The target is a restriction endonuclease from Methylomagnum ishizawai.

Target sequence: MDWDHVWTDALLSDLPFKVELDQWGQIVMNPMKVRHVLMRNIISDQLKQVIAGYGKTLQCLPVMTPENVKMPDVVWFSPERYEQMMHSEISPIMPEVCVEVLAPGENVERLLHKKDLYLRGGAVEFWLCDDTGKLSFYDDLDVLEYSRLIPAFPHRVEPD

Starting minibinder sequence: DYYELNSPEAKRLVVRLVRLYRRLRRAIRDGDGSPEEIARLRREIEEVKARLFEINEEAERAHQ

The two are predicted to dock like this:
Amino acid sequence: MDWDHVWTDALLSDLPFKVELDQWGQIVMNPMKVRHVLMRNIISDQLKQVIAGYGKTLQCLPVMTPENVKMPDVVWFSPERYEQMMHSEISPIMPEVCVEVLAPGENVERLLHKKDLYLRGGAVEFWLCDDTGKLSFYDDLDVLEYSRLIPAFPHRVEPD
Amino acid sequence: DYYELNSPEAKRLVVRLVRLYRRLRRAIRDGDGSPEEIARLRREIEEVKARLFEINEEAERAHQ
């Protein structure tokens, strides 16, 4: 059992809101509703199943970005990147995949801004899950028909 | 639906929570802490989390 990983998870995954820092270092907190948490869990479970133990899937991980600390809903690390971050309280390296789930009433442009931050920060792919469970996949150039890193991941997940 | 939780108390508690976790990590990993200090830090962490949940519930009621 990884001690540092447990501490990081316990700090941020238990809270009823997402904690991030804005470009000025101010704490920003957004409550997470049950529906958002359910969708996040479904994506994480599906991802763990599809990757079959290769790399690491984590939820609500604090990650350093060009615009301070953000907390992507679900992340996937290759084994190589996971080894580099696994002893950190805040990941100093971007996961290869960052996933954001659109909350009801949330402006999608806010998540597209996060897409740009994550990709500029070193992520390979950004995945957007809308409130119906539909996945959109992006790399640093364009929208992708399917994930190149994890091509077996479906375009839709079921919210129960 | 989507909103920012704008509570100065909640922001102070998040900072305190981070500091408590760092103290606890040092106490366990570096061997600095007595069993009594470790137990106190764990209890304080849970108290801070409980207060944060209360603030979140209050905000949900006010947001409606």
């Amino acid at each position: 059992m990884d001690w540092d990983h447990v501490w990081t998870d316990a700090l941020l995954s238990d809270l009823p809101f997402k904690v991030e820092l804005d470009q000025w270092g101010q704490i920003v907190m957004n409550p997470m509703k049950v529906r958002h948490v359910l969708m996040r869990n479904i994506i994480s479970d599906q991802l763990k199943q599809v990757i079959a133990g290769y790399g690491k899937t984590l939820q609500c991980l604090p990650v350093m970005t060009p615009e301070n600390v953000k907390m992507p809903d679900v992340v996937w690390f290759s084994p190589e990147r996971y080894e580099q971050m696994m002893h950190s309280e805040i990941s100093p390296i971007m996961p290869e995949v960052c996933v954001e789930v659109l909350a009801p009433g949330e402006n999608v442009e806010r998540l597209l801004h996060k897409k740009d931050l994550y990709l500029r920060g070193g992520a390979v792919e950004f995945w957007l899950c809308d409130d119906t469970g539909k996945l959109s996949f992006y790399d640093d150039l364009d929208v992708l028909e399917y994930s190149r890193l994890i091509p077996a991941f479906p375009h839709r997940v079921e919210p129960d | 639906d989507y909103y920012e939780l704008n509570s100065p108390e909640a922001k102070r508690l998040v900072v305190r929570l981070v500091r408590l976790y760092r103290r606890l990590r040092r106490a366990i990993r570096d061997g600095d802490g007595s069993p009594e200090e470790i137990a106190r830090l764990r209890r304080e962490i849970e108290e801070v989390k409980a207060r944060l949940f209360e603030i979140n519930e209050e905000a949900e009621r006010a947001h409606q």

All structures and binding effects described here are computed predictions, and none has been measured.

Step 1. What does Tyr2→Asn + Glu60→Asn do to the starting binder?

Prediction: The pair is computed to be unfavorable, so the starting design remains the current lead. In the binder's opening loop, Tyr2 hydrogen-bonds to target Asn30 and Arg110 and lies against both, as well as Glu106. Binder Glu60, in helix 2, only grazes target Lys33. The variant cannot be placed reliably on the target. Losing the aromatic ring is the likelier cause, though the two swaps are not separated.

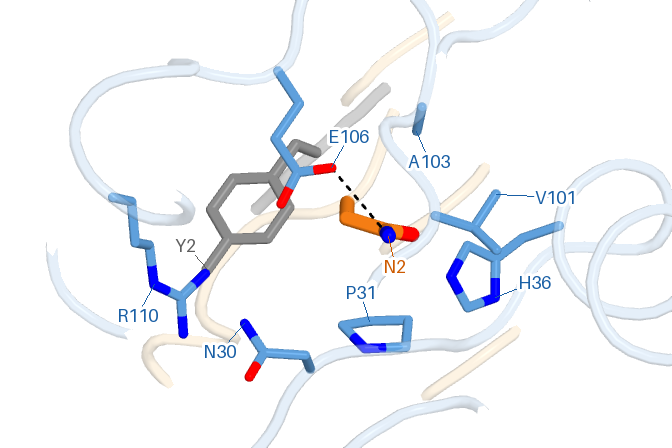
Tyr2→Asn, with the old side chain in gray, the new one in orange, and target residues including Asn30, Glu106 and Arg110 in blue. Throughout, dashed lines are the polar contacts of just the one model drawn; the text counts only contacts that most of the models share.

Step 2. How does Arg42→Val + Lys49→His, in the binder's second helix, fare?

Prediction: It is computed to be strongly unfavorable, with no dependable binding pose. Binder Arg42 has no lasting contact with the target, whereas Lys49 forms a salt bridge with target Asp14. Histidine is shorter than lysine and mostly uncharged at neutral pH, so it probably cannot maintain that pairing.

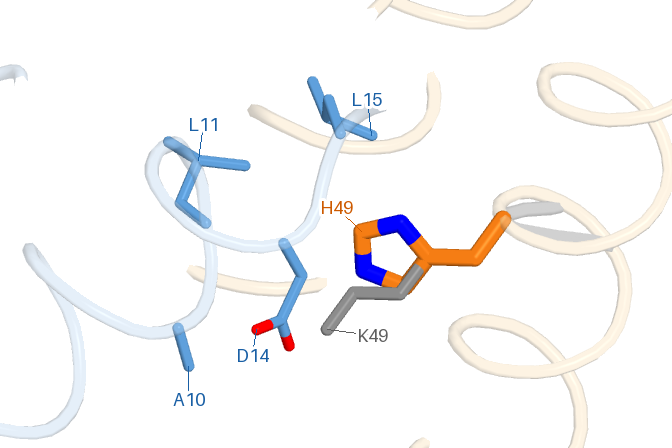
Lys49→His near target Leu11, Asp14 and Leu15, with the variant laid onto the earlier design's pose.

Step 3. What follows from Leu5→Asp + Phe53→Tyr?

Prediction: These swaps are computed to be strongly unfavorable. Binder Leu5 sits against target Phe17, Met29 and Pro31, and its backbone hydrogen-bonds to that of Met29. Binder Phe53, in helix 2, covers target Asp14, Leu15 and Pro16. The variant's placement is uncertain. Burying a charged aspartate among nonpolar groups is a plausible penalty, but the added tyrosine hydroxyl may contribute too.

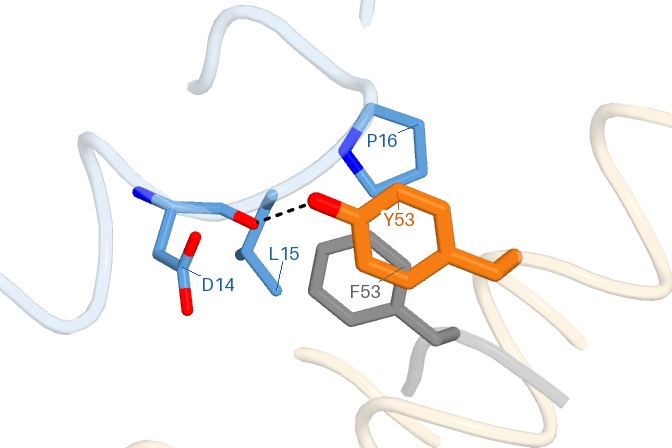
Phe53→Tyr beside target Asp14, Leu15 and Pro16.

Step 4. What is the effect of Asn56→Tyr in helix 2?

Prediction: The swap is computed to be favorable, and this variant becomes the current lead. Binder Asn56 touches target Pro16 and Phe17. Tyrosine keeps those contacts, extends to target Pro31 and Met32, and hydrogen-bonds to the Met32 backbone. Its ring and hydroxyl seem well suited to spanning these two stretches of the target. Elsewhere, binder Val14 gains contact with target Met29 and binder Glu60 with target Lys33, while binder Lys11 and Phe53 lose touch with target Met29 and Leu15, respectively.

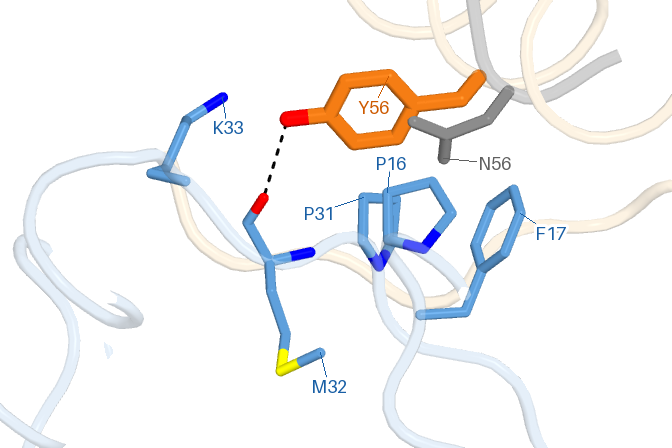
Asn56→Tyr with target Pro16, Phe17, Pro31, Met32 and Lys33.

Step 5. With Tyr56 carried forward, how does Tyr3→Ile + Lys11→Glu compare?

Prediction: The result is computed to be strongly unfavorable, and no trustworthy pose emerges. Binder Tyr3 rests on target Pro31 and uses its backbone to hydrogen-bond to target Asn30. Binder Lys11, in helix 1, lies along target Ile27 and hydrogen-bonds to its backbone. Isoleucine lacks a flat ring to lay against proline, and glutamate cannot donate a hydrogen bond as lysine does, so either swap could be responsible.

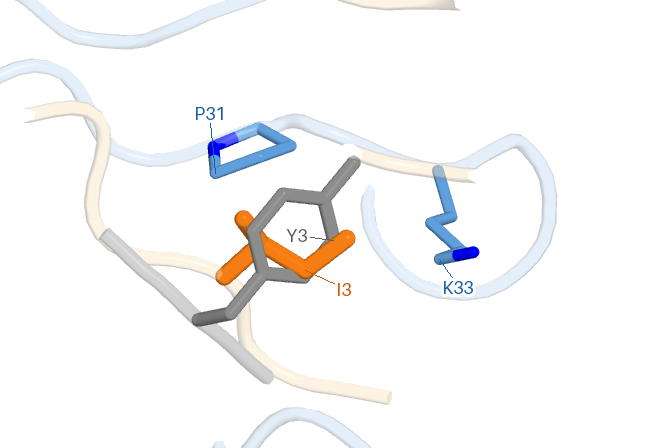
Tyr3→Ile near target Pro31 and Lys33.

Step 6. What happens with Arg25→Met + Tyr56→Asn?

Prediction: Together they are computed to be strongly unfavorable. Methionine removes the charge with which binder Arg25, in helix 1, pairs with target Glu89. Asparagine undoes step 4, giving up the side chain that reaches target Pro31 and Met32. The variant has no reliable pose. The reversal presumably explains part of the decline, and the lost salt bridge may add to it.

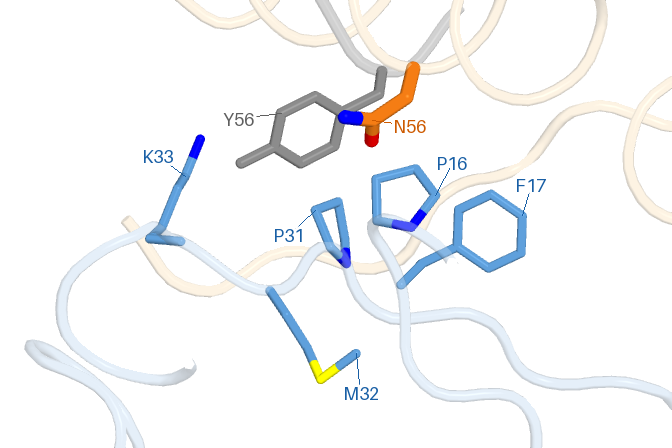
Tyr56→Asn among target Pro16, Phe17, Pro31 and Met32.

Step 7. How does the current lead respond to Tyr2→Glu?

Prediction: This single swap is computed to be strongly unfavorable. Binder Tyr2 engages target Asn30, Glu106 and Arg110, but glutamate holds no steady contact, despite the arginine's opposite charge. The binder's loop rearranges: Asp1 pairs with target Arg110, and Tyr3 trades its backbone hydrogen bond and its contact with target Pro31 for packing against target Asn30 and Ala103. Taken with step 1, this suggests that the site prefers a broad ring to a smaller polar group.

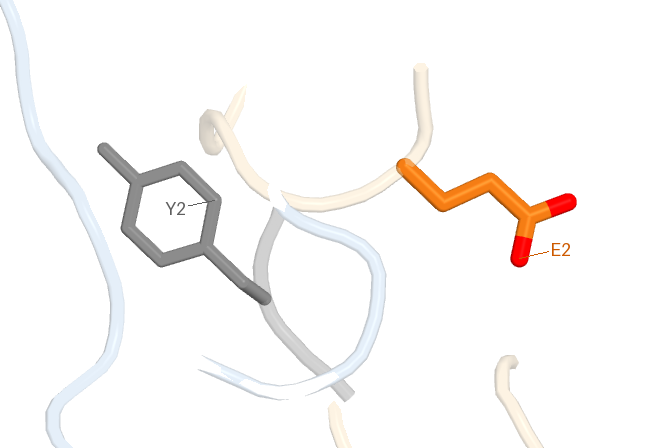
Tyr2→Glu, with the old binder laid onto the new pose and no target residue close enough to be drawn.

Step 8. What does Tyr3→His do?

Prediction: It is computed to be strongly unfavorable, leaving the binder's position unresolved. Histidine is aromatic, but it is smaller and more polar than the tyrosine resting on target Pro31. Since the isoleucine variant of step 5 also fares poorly, this contact may depend on a larger aromatic face.

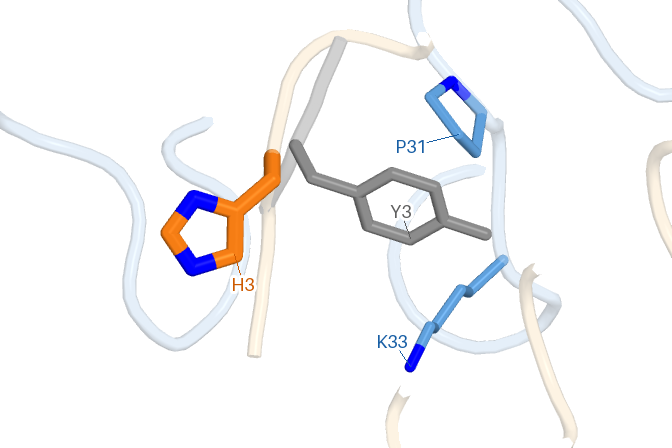
Tyr3→His next to target Pro31 and Lys33.

Step 9. What comes of Leu5→Trp in the binder's opening loop?

Prediction: Tryptophan here is computed to be strongly unfavorable, and the complex cannot be modelled with confidence. Leucine fits among target Phe17, Met29 and Pro31 while its backbone bonds to Met29. A much bulkier ring may crowd that patch and pull the backbones apart. Hydrophobicity alone is apparently not enough.

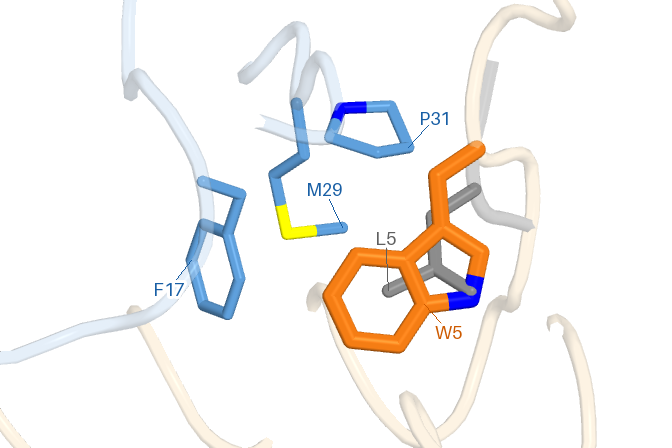
Leu5→Trp with target Phe17, Met29 and Pro31.

Step 10. How does Tyr2→Phe + Tyr21→Lys turn out?

Prediction: The combination is computed to be favorable and becomes the current lead, with Tyr56 retained. Binder Phe2 still lies against target Asn30, Glu106 and Arg110, without tyrosine's hydrogen bonds. In helix 1, binder Lys21 preserves the old contact with target Leu11, adds a hydrogen bond to its backbone, and forms a salt bridge with target Asp14. These polar contacts may drive the gain, but neither swap is tested alone.

Nearby, binder Val14 and Val18 now meet target Leu12, and binder Lys49 settles against target Asp14. Packing is lost between binder Leu17 and target Leu11, and between binder Tyr56 and target Met32.

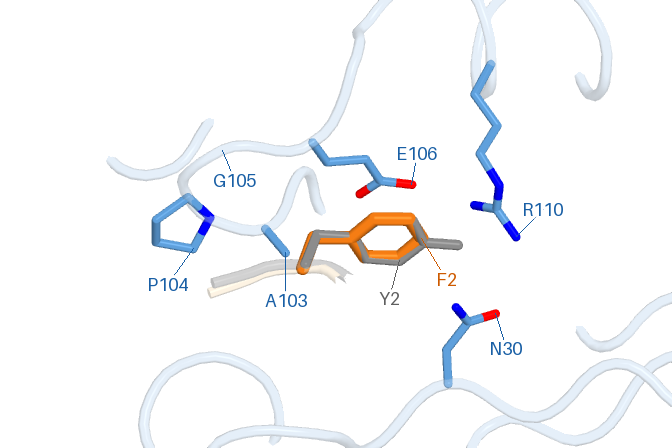
Tyr2→Phe near target Asn30, Pro104, Glu106 and Arg110.

Step 11. Starting from this lead, what does Phe2→Tyr + Phe53→Trp do?

Prediction: The pair is computed to be unfavorable. Binder Tyr2 recovers its hydrogen bonds to target Asn30 and Arg110 and makes a backbone bond with target Pro104. Binder Trp53 rests on target Pro16, as phenylalanine does. The contacts do not explain the decline, and extra hydrogen bonds evidently do not guarantee better predicted binding.

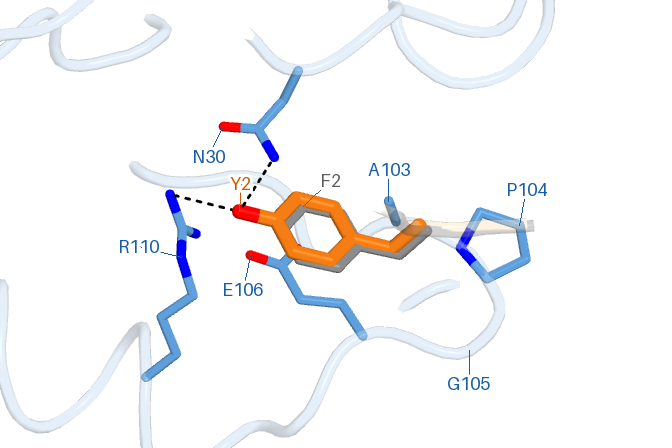
Phe2→Tyr beside target Asn30, Pro104, Glu106 and Arg110.

Step 12. What about Phe53→Trp on its own?

Prediction: Alone, it is computed to be strongly unfavorable. Tryptophan still touches target Pro16, but the binder shifts. Its Phe2 leaves target Asn30 and Arg110 for Pro31, its Asp1 leaves target Pro104, and its Asn6 picks up target Met29. The larger ring may be accommodated only at a cost to the rest of the interface. The milder decline in step 11 suggests that Tyr2 partly cushions this effect.

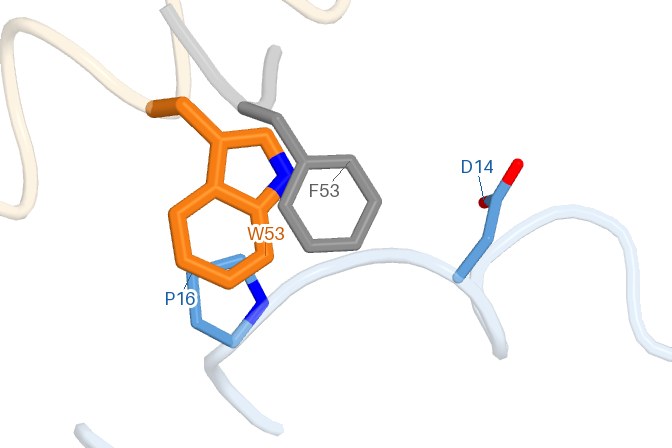
Phe53→Trp with target Asp14 and Pro16.

Step 13. How does Phe2→Tyr + Ile28→Val compare with the current lead?

Prediction: This variant is computed to be strongly unfavorable. Here binder Tyr2 touches only target Glu106, giving up Asn30 and Arg110. Binder position 28, in helix 1, makes no steady target contact with either side chain. Because tyrosine fits at position 2 in other designs, the smaller valine may act indirectly through the binder's own packing, though the contacts cannot establish that.

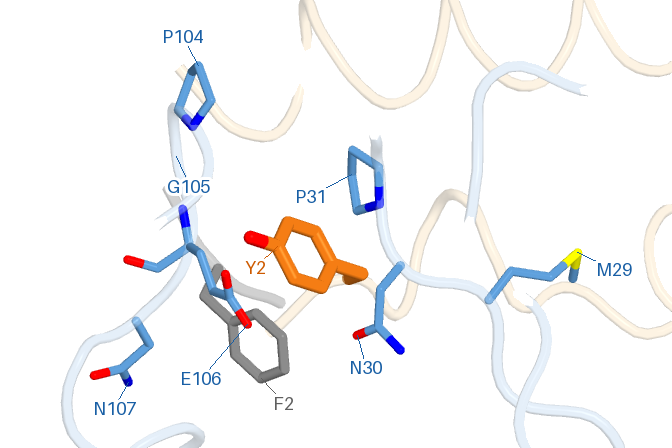
Phe2→Tyr near target Asn30, Pro104 and Glu106, with the old binder laid onto the new pose.

Step 14. What is the effect of Lys49→Ala?

Prediction: The swap is computed to be strongly unfavorable, with no convincing placement on the target. Binder Lys49 both leans on target Asp14 and forms a salt bridge with it, and alanine has neither the reach nor the charge. This agrees with step 2 and suggests that binder Lys21, which pairs with the same aspartate, cannot stand in for Lys49.

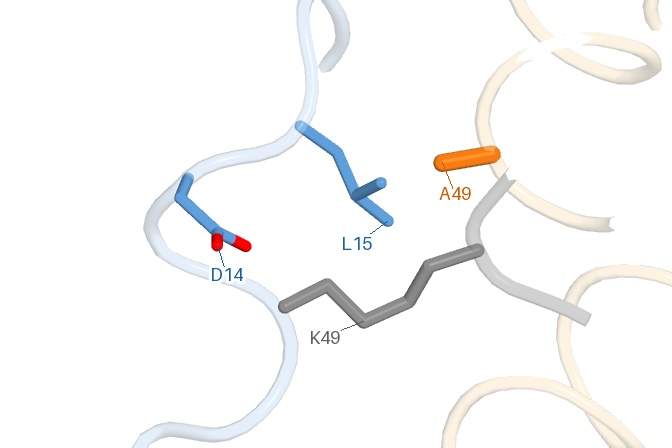
Lys49→Ala beside target Asp14 and Leu15.

Step 15. How does Leu52→Met in helix 2 fare?

Prediction: Methionine is computed to be unfavorable. It touches target Leu15 and Phe17 just as leucine does, and binder Val14 gains contact with target Val19, so the contacts offer no clear reason. One possibility is that the more flexible side chain costs more to hold in place.

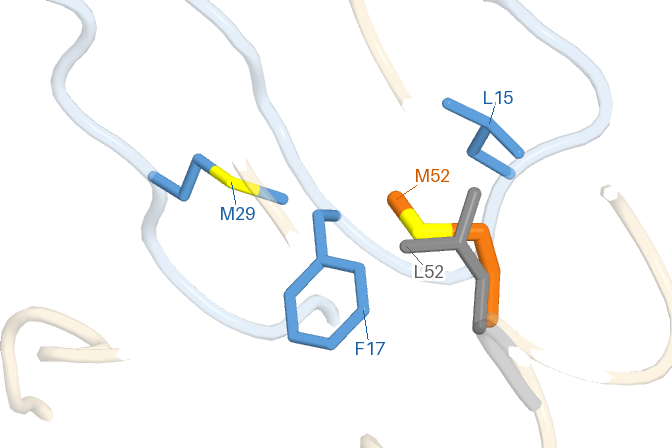
Leu52→Met with target Leu15, Phe17 and Met29.

Step 16. What results from Ile28→Val + Phe53→Trp?

Prediction: The outcome is computed to be strongly unfavorable. Binder Val28 makes no lasting target contact, and Trp53 stays on target Pro16. The binder shifts much as in step 12, with its Phe2 meeting target Pro31 and its Asn6 meeting target Met29. Binder Asp1 loses target Pro104, and binder Tyr3 loses its hold on target Asn30 and Pro31. Tryptophan alone produces a similar decline, so it could account for this one.

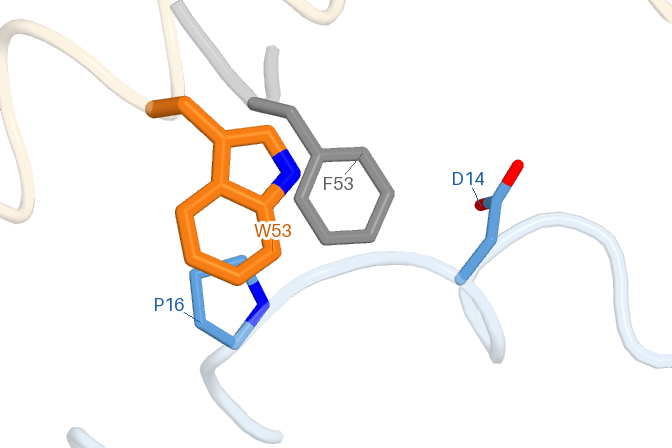
Phe53→Trp near target Asp14 and Pro16.

Step 17. What does Leu5→Met + Arg25→Asn do?

Prediction: These swaps are computed to be strongly unfavorable. Binder Met5 still touches target Phe17 and Met29, but loses Pro31 and the backbone hydrogen bond to Met29. Binder Asn25 merely brushes target Leu11, and its position no longer pairs with target Glu89. The pose moves too, with the same changes at binder Asp1, Phe2 and Asn6 as in step 12. A poorer fit at position 5, the missing charge, or both may be responsible.

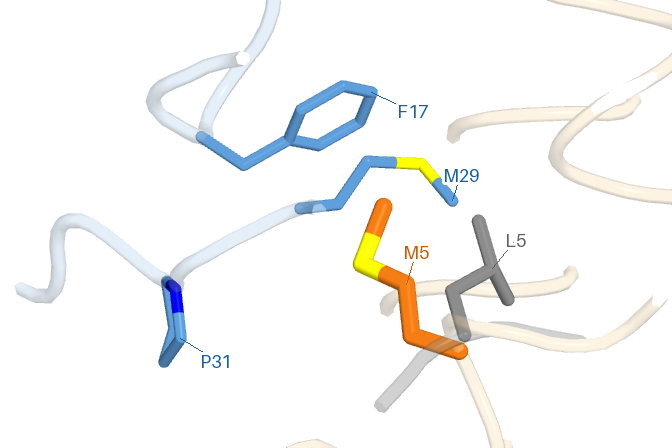
Leu5→Met among target Phe17, Met29 and Pro31.

The best design overall is the lead from step 10, carrying Tyr2→Phe + Tyr21→Lys + Asn56→Tyr. It is computed to be far more favorable than the starting binder, and its interface is predicted with confidence.

Final sequence: DFYELNSPEAKRLVVRLVRLKRRLRRAIRDGDGSPEEIARLRREIEEVKARLFEIYEEAERAHQ

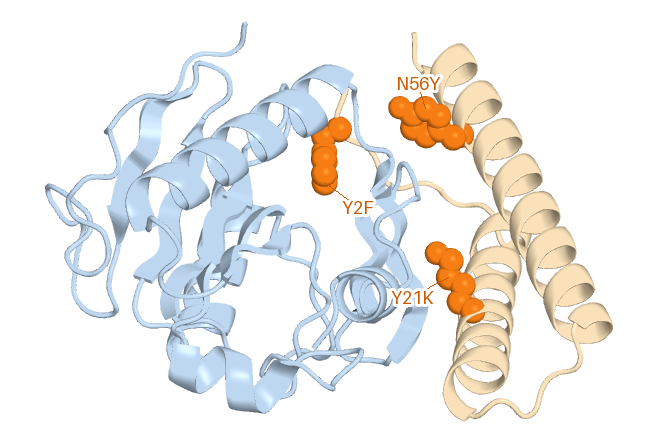
The whole final complex, with the target in pale blue, the binder in pale orange, and the side chains that differ from the start as orange spheres.

The predictions favor a binder whose opening loop fits closely along target Met29, Asn30 and Pro31. Binder position 2 suits an aromatic ring, phenylalanine or tyrosine, against target Asn30, Glu106 and Arg110. Position 3 suits tyrosine over target Pro31. Position 5 suits leucine, which fits among target Phe17, Met29 and Pro31 while keeping the backbones hydrogen-bonded.

In the binder's second helix, they favor Leu52 and Phe53 over the nonpolar stretch from target Leu15 to Phe17, and Tyr56 reaching from there to the target's Met32 backbone. That tyrosine is the only gain traced to a single swap. They also favor long, positively charged side chains facing the target's acidic residues: binder Lys21 and Lys49 at target Asp14, and binder Arg22 and Arg25 at target Glu89. The evidence is firmest for Lys49, since positions 21 and 25 change only in pairs and Arg22 is untested.

The predictions argue against smaller polar or acidic replacements at binder positions 2, 3 and 5, against tryptophan at 5 or 53, against methionine at 52, and against removing the positive charges that face the target. Size and shape appear to matter as much as chemical class, and a swap that preserves its own contacts can still disturb those elsewhere in the interface.